# Swaps in a minibinder against a Toprim domain-containing protein

Target, a Toprim domain-containing protein: MHAENIEKVIIVEGTSDKRKVKNIIKEPVEIICTNGTISITRLDELIDELFDRDVYILVDADESGEKLRKQFKREFPEAAHLYIDKMYREVATAPEQHLATVLLGANIDVYAEFLDRG

Starting binder: MKEELKKRIERLKLFIRLYRIFYDAVVKGAEVGEQLRIKMSEEFRERKYAFYKRLQKKPLEEQLAILERKIARAERDLAGARAELAEAERRAAQ

Backbone model:
Amino acid sequence: MHAENIEKVIIVEGTSDKRKVKNIIKEPVEIICTNGTISITRLDELIDELFDRDVYILVDADESGEKLRKQFKREFPEAAHLYIDKMYREVATAPEQHLATVLLGANIDVYAEFLDRG
Amino acid sequence: MKEELKKRIERLKLFIRLYRIFYDAVVKGAEVGEQLRIKMSEEFRERKYAFYKRLQKKPLEEQLAILERKIARAERDLAGARAELAEAERRAAQ
Repeated sequence: MHAENIEKVIIVEGTSDKRKVKNIIKEPVEIICTNGTISITRLDELIDELFDRDVYILVDADESGEKLRKQFKREFPEAAHLYIDKMYREVATAPEQHLATVLLGANIDVYAEFLDRG
Repeated sequence: MKEELKKRIERLKLFIRLYRIFYDAVVKGAEVGEQLRIKMSEEFRERKYAFYKRLQKKPLEEQLAILERKIARAERDLAGARAELAEAERRAAQ
């Protein structure tokens, strides 16, 4: 199976995070929601599917998000970690310019309109 | 825009060089350590070494197939990025 591959994958916690991030990004990116805690079986399946792609972990700056990061760092060290400023706490509520800056810093293309409004 | 394309080209060149080092190591049954002294961030090096260690758990034929696919994709993307840069440079010259 050699259908086109989307090389970049972002893992977020929920659908509101996914919608917000998708609105900002200008290039093809697959966005996957964990939807809460992730089972060992689900994590193993994700790793098998994704280990050879450019994977980014983008989760809330709170206790549940840090638990997920620790799990991914242990089980999936190939993945890159993106961080929002903890003053904003949640991806869904973080300013769009902040998210765009974080994404662009990771070499993920974003619409320019999100970068100019400080 | 031209600066972003140049950065993308350099990153793609790095990927191709890195995956060819991994390919050669797999064929020879050798470890990869000193060969990763290519100019790159420590964080990036650690993540790509983790990819290599996971790759080694796959059957040999699968390891080679995965690396061949990644090299081919990176080479295709590099050719595309170079074409985009050349077009951007022609437009700037007009």

Nothing here is measured: every structure and every effect on binding is a computed prediction.

## E4I

Problem: Does E4I make the starting binder bind the target better?

Solution: Yes, predicted binding rises sharply. In binder helix 1, E4 has no steady partner, whereas I4 packs against target L104. A hydrophobic side chain probably suits that leucine better than a charged one. This mutant becomes the template, the best design so far, on which further swaps are made.

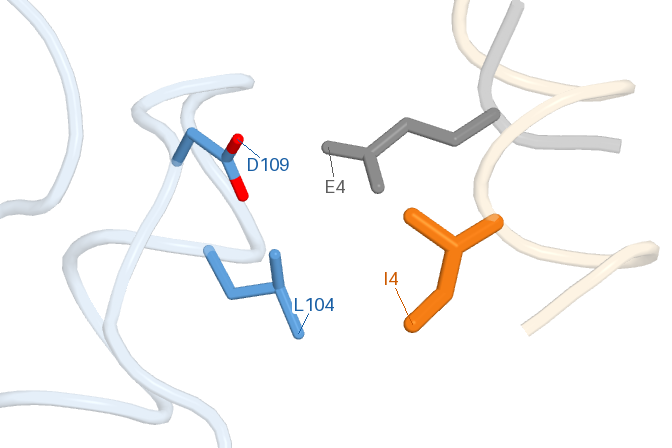
E4I near target L104 and D109, with the old side chain gray, the new one orange and target residues blue. In every panel, a dashed line is a polar contact in that particular model; some don't hold up in repeat predictions, and the text doesn't count them.

## E84M

Problem: Could E84M weaken the interaction with the target?

Solution: Unlikely; predicted binding stays similar. In binder helix 3, E84 makes no lasting contact and M84 only grazes target D109, apparently too little to matter alone. The template keeps E84.

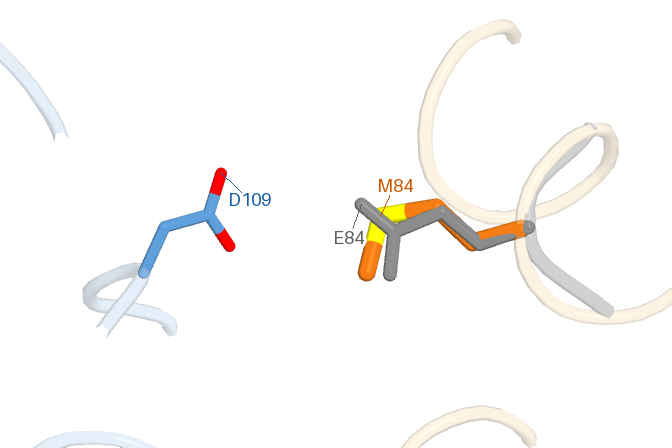
E84M near target D109, with the old binder laid onto the new pose.

## R8G, F51Y and L55F

Problem: What happens to binding when the binder carries R8G, F51Y and L55F?

Solution: Predicted binding deteriorates severely. In the template, binder R8 forms a salt bridge with target D109, while binder F51 and L55 in helix 2 rest against target F51. The mutant cannot be placed reliably, so its contacts are unknown. Glycine cannot keep the salt bridge, and the larger side chains may crowd target F51, but no single swap can be blamed. All three are dropped.

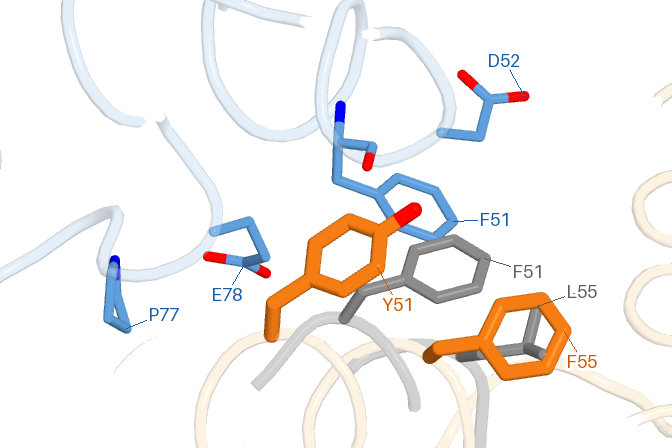
F51Y and L55F laid onto the earlier pose, beside target F51, D52, P77 and E78.

## K2I, A81S and E84M

Problem: Which word describes the predicted binding consequence of K2I, A81S and E84M?

Solution: Improvement. None of the old residues has a steady target contact, and neither does binder I2. Binder S81 brushes target N107, and M84 brushes target D109. Elsewhere, binder L5 and R8 gain packing against target L104, and R8 hydrogen-bonds to its backbone, so helix 1 may sit better. E84M alone changes little, and the other swaps are not isolated, so the credit stays with the group. All three enter the template.

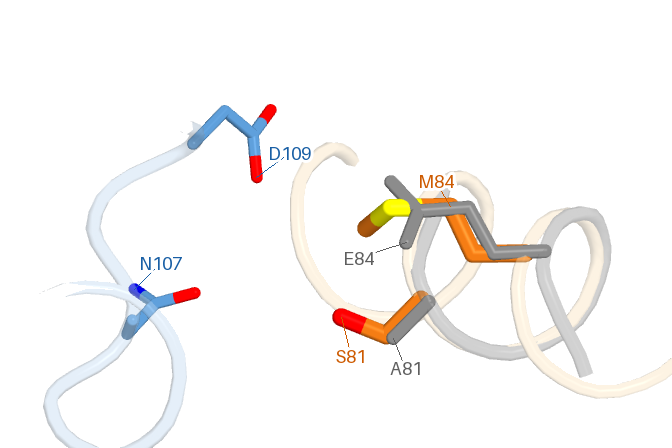
E84M and A81S near target N107 and D109, with the old binder laid onto the new pose.

## M84A

Problem: Relative to the template, would M84A be expected to raise or lower binding?

Solution: Lower it, and the predicted drop is large. Alanine gives up only a light touch on target D109, which hardly explains so much. However, binder L5 loses its packing on target L104, and binder R8 and D77 lose hydrogen bonds to target L104 and N107, respectively. In this template, methionine may support the surrounding interface. M84 stays.

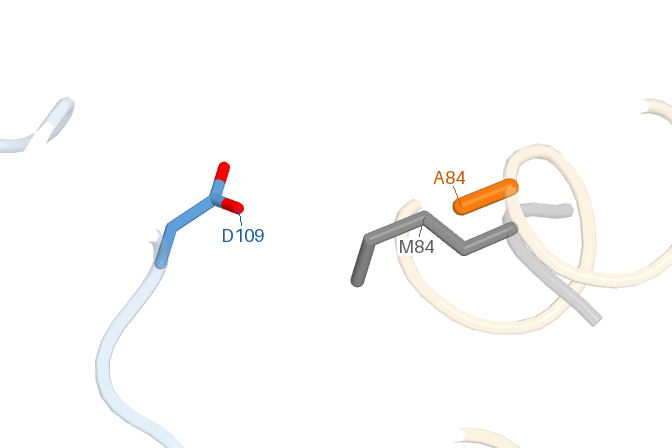
M84A beside target D109.

## L12F

Problem: Does L12F make the binder bind the target better?

Solution: No, predicted binding is much worse. Both side chains pack against target N107 from helix 1. With phenylalanine, binder R11 gains a hydrogen bond to that asparagine, but binder D77 loses its hold on it, and binder L5 leaves target L104. The rigid ring may be too bulky for this spot. The template keeps L12.

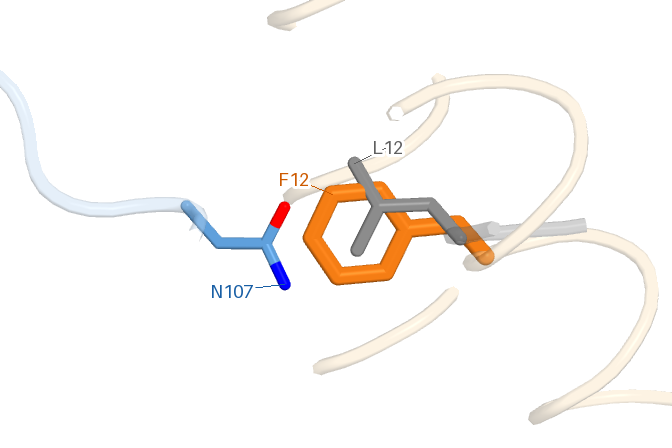
L12F beside target N107.

## R47Q

Problem: Could R47Q weaken the interaction with the target?

Solution: Unlikely; it is predicted to stay similar. In binder helix 2, R47 lies against target E78 and A80, and Q47 retains the E78 contact. The arginine forms no salt bridge here, which may be why its charge is dispensable. The template is unchanged.

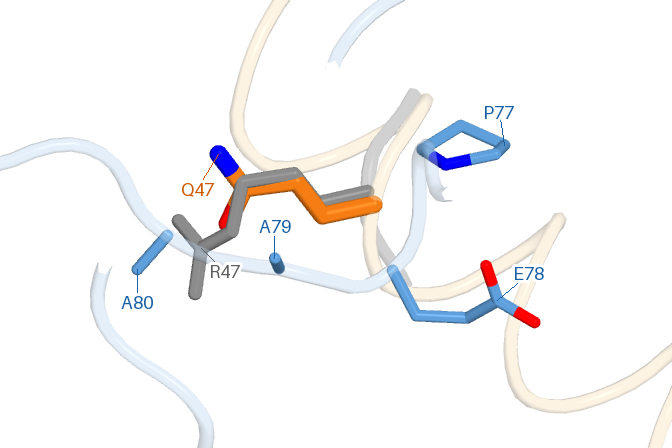
R47Q near target P77, E78, A79 and A80.

## F51Y

Problem: What happens to binding when the binder carries F51Y alone?

Solution: Binding is predicted to deteriorate. Binder F51 packs against target F51 and E78, while Y51 keeps only the contact with target F51. Binder K70 also loses its packing on target D52. The added hydroxyl finds no hydrogen-bond partner on the target and may make the ring too long to fit well. Binder F51 stays.

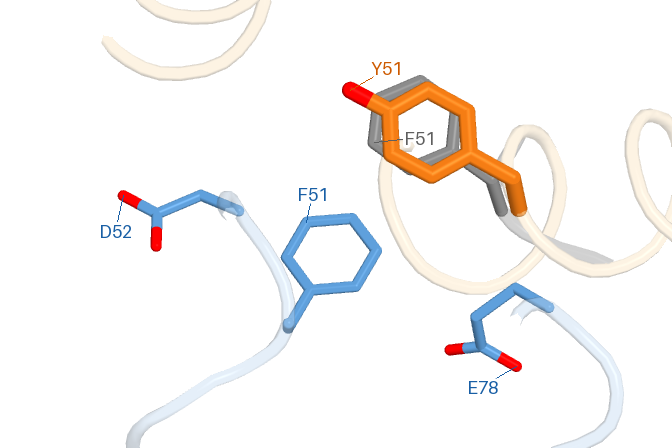
Binder swap F51Y near target F51, D52 and E78.

## R8W, R47L and R69N

Problem: What is the predicted effect of R8W, R47L and R69N on binding?

Solution: None. Binder R8 bridges to target D109 and hydrogen-bonds to target L104 and N107. In a shifted pose, W8 keeps a bond to N107 and packs against target Y56, A80 and A106. Binder L47 trades target A80 for P77, and N69 gives up a salt bridge with target D52. The new packing may offset the lost charge pairs. The template stands.

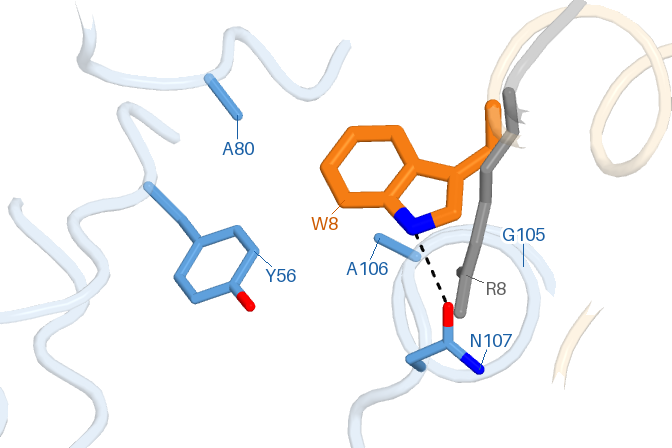
R8W near target Y56, A80, A106 and N107, with the old binder laid onto the new pose.

## F15E

Problem: Relative to the template, would F15E be expected to raise or lower binding?

Solution: Raise it, according to the prediction. In binder helix 1, F15 has no steady contact, and E15 sits near target D54, a like charge that does not explain the gain. The benefit may be indirect: binder R73 and R76 form new salt bridges with target D54 and E7, and R73 leaves the like-charged target K8, although two other bridges are lost. E15 joins the template.

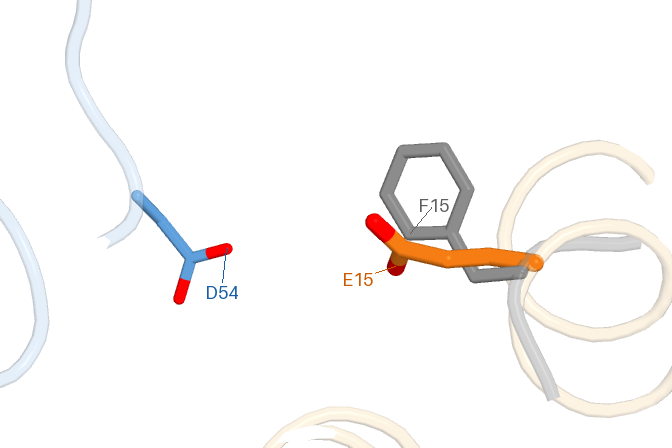
F15E beside target D54.

## R8I, R47N and F51N

Problem: Do R8I, R47N and F51N make the binder bind the target better?

Solution: No, predicted binding falls steeply. Binder I8 packs against target L104 and G105 but cannot supply arginine's hydrogen bonds or salt bridge. Binder N47 has no steady contact, and N51 lies against target P77 and E78, having left target F51. Losses on both helices probably add up, though their shares are unknown. None of these swaps is kept.

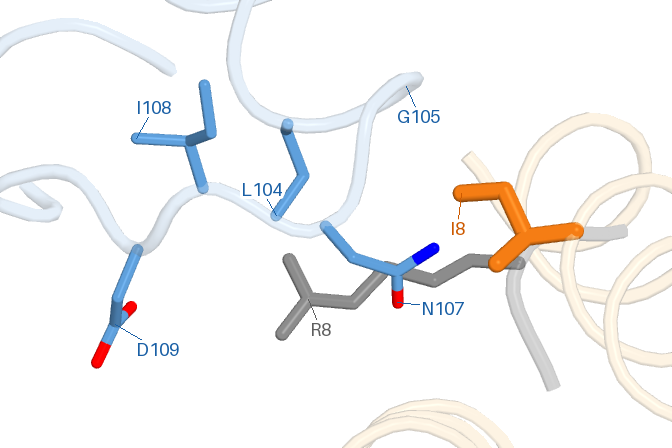
R8I near target L104, G105, N107 and D109.

## M1V

Problem: Could M1V weaken the interaction with the target?

Solution: Unlikely; modelled binding holds steady. At the binder's N terminus, methionine and valine both rest against target L115, so a smaller hydrophobic side chain seems sufficient. The template keeps M1.

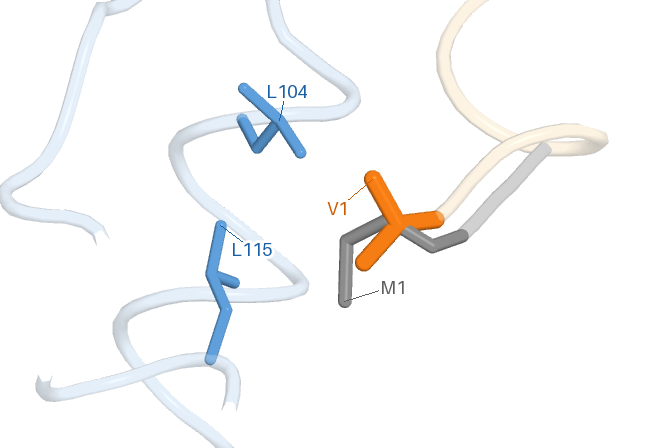
M1V near target L104 and L115.

## M1W, R54K and I66Q

Problem: What happens to binding when the binder carries M1W, R54K and I66Q?

Solution: Predicted binding declines. In binder helix 2, K54 preserves arginine's salt bridge with target E78 and packing on target F51, but loses target I47 and a hydrogen bond to the backbone of target E75. Binder W1 adds contact with target L104, while Q66, like I66, meets target F51 and D52. Lysine's shorter reach is a plausible cause, but that swap is not tested alone. The template is unchanged.

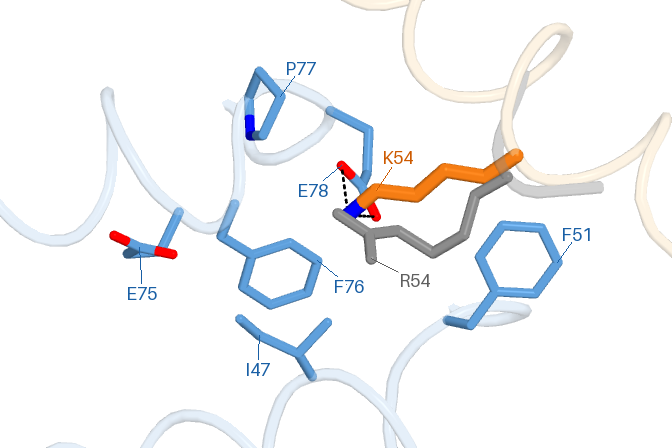
R54K near target I47, F51, E75 and E78.

## L55K

Problem: Which word sums up the predicted effect of L55K on binding?

Solution: None. Binder L55 packs against target F51, whereas K55 only skims it. Several other binder residues surround that ring, which may make this contact expendable. L55 stays in the template.

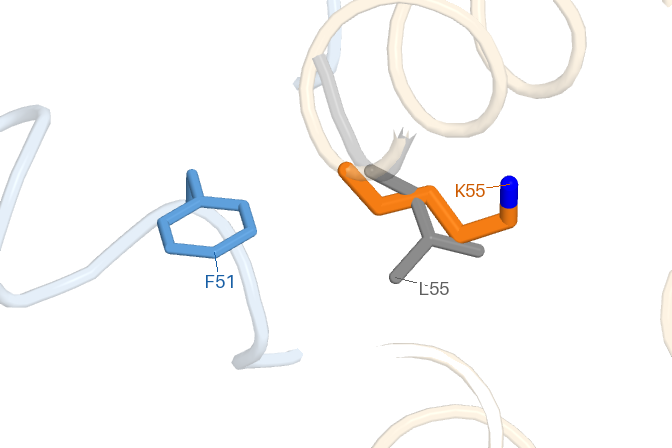
L55K beside target F51.

## R47Q with E15 in place

Problem: Now that the template carries E15, would R47Q be expected to raise or lower binding?

Solution: Neither; predicted binding is essentially unchanged. Binder Q47 again keeps target E78 and lets go of target A80, suggesting that the A80 contact contributes little. The template retains R47.

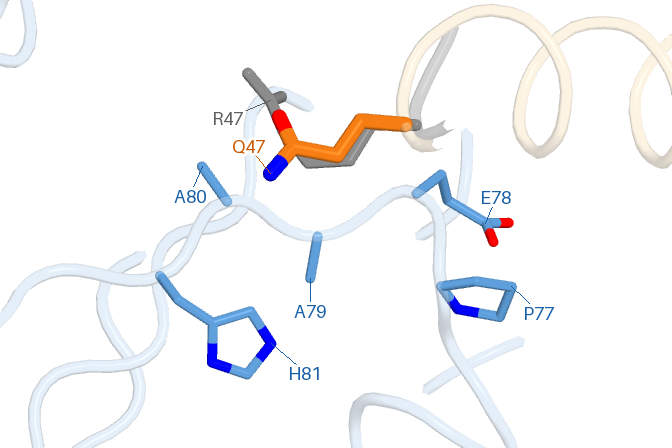
R47Q beside target residues P77 through H81.

## F51L

Problem: Does F51L make the binder bind the target better?

Solution: No, predicted binding stays about the same. Binder L51 loses target F51 but still packs against target E78, so ring-to-ring contact seems optional. Given the tyrosine result, a nonpolar side chain that fits may matter more than an aromatic one. Binder F51 remains.

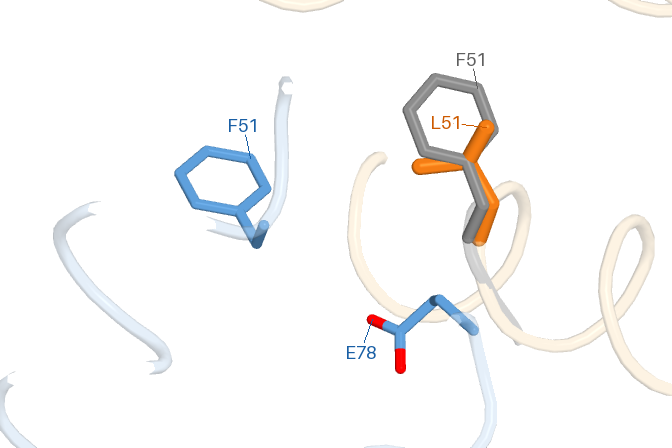
Binder swap F51L near target F51 and E78.

## R8Q, R54M and R76H

Problem: Could R8Q, R54M and R76H weaken the interaction with the target?

Solution: Yes, they are predicted to weaken it greatly. Binder R8, R54 and R76 form salt bridges with target D109, E78 and E7, respectively, and all of these vanish. Q8 merely packs against target N107, M54 against target F51, and H76 has no steady partner. Removing so much positive charge opposite acidic residues probably explains the combined loss. The template stands.

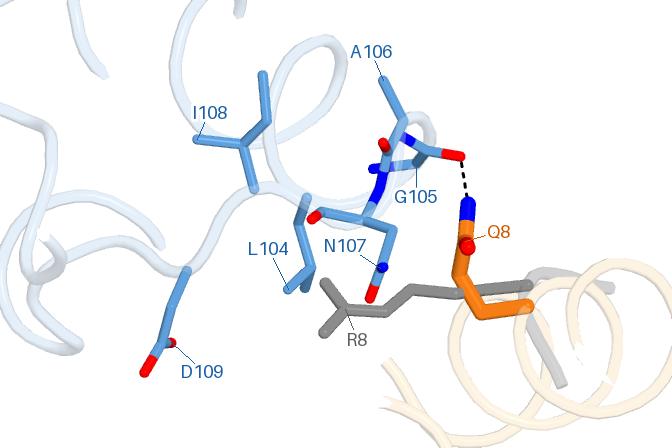
R8Q near target L104, N107 and D109.

## The overall best design

The best design carries K2I, E4I, F15E, A81S and E84M. It has a confidently modelled interface and is predicted to bind far better than the starting binder.

Final binder: MIEILKKRIERLKLEIRLYRIFYDAVVKGAEVGEQLRIKMSEEFRERKYAFYKRLQKKPLEEQLAILERKIARAERDLAGSRAMLAEAERRAAQ

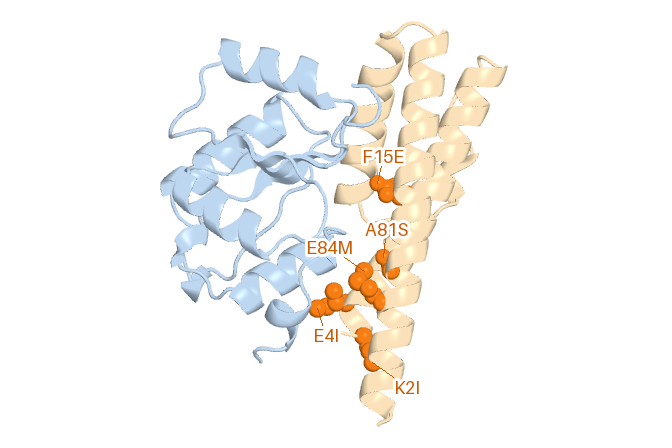
The final complex, with the target pale blue, the binder pale orange and side chains that differ from the start as orange spheres.

## What this target wants from a binder

The predictions favor hydrophobic side chains around target L104: binder I4, L5 and M84 all pack there in the final design. Next to target N107, they prefer leucine to phenylalanine at binder position 12. At a second patch, around target F51 and E78, they favor phenylalanine or leucine at binder position 51.

They also favor positive residues facing the target's acids, notably binder R8, R54 and R76, though these are only ever swapped in groups, and tryptophan at position 8 is tolerated in one combination. Glutamate is preferred to phenylalanine at binder position 15, perhaps because it rearranges nearby salt bridges. Binder positions 1, 47 and 55 are more forgiving, accepting valine, glutamine and lysine, respectively.

The predictions argue against glutamate at binder position 4, against L12F, F51Y and M84A, and against removing several interface arginines without compensating contacts.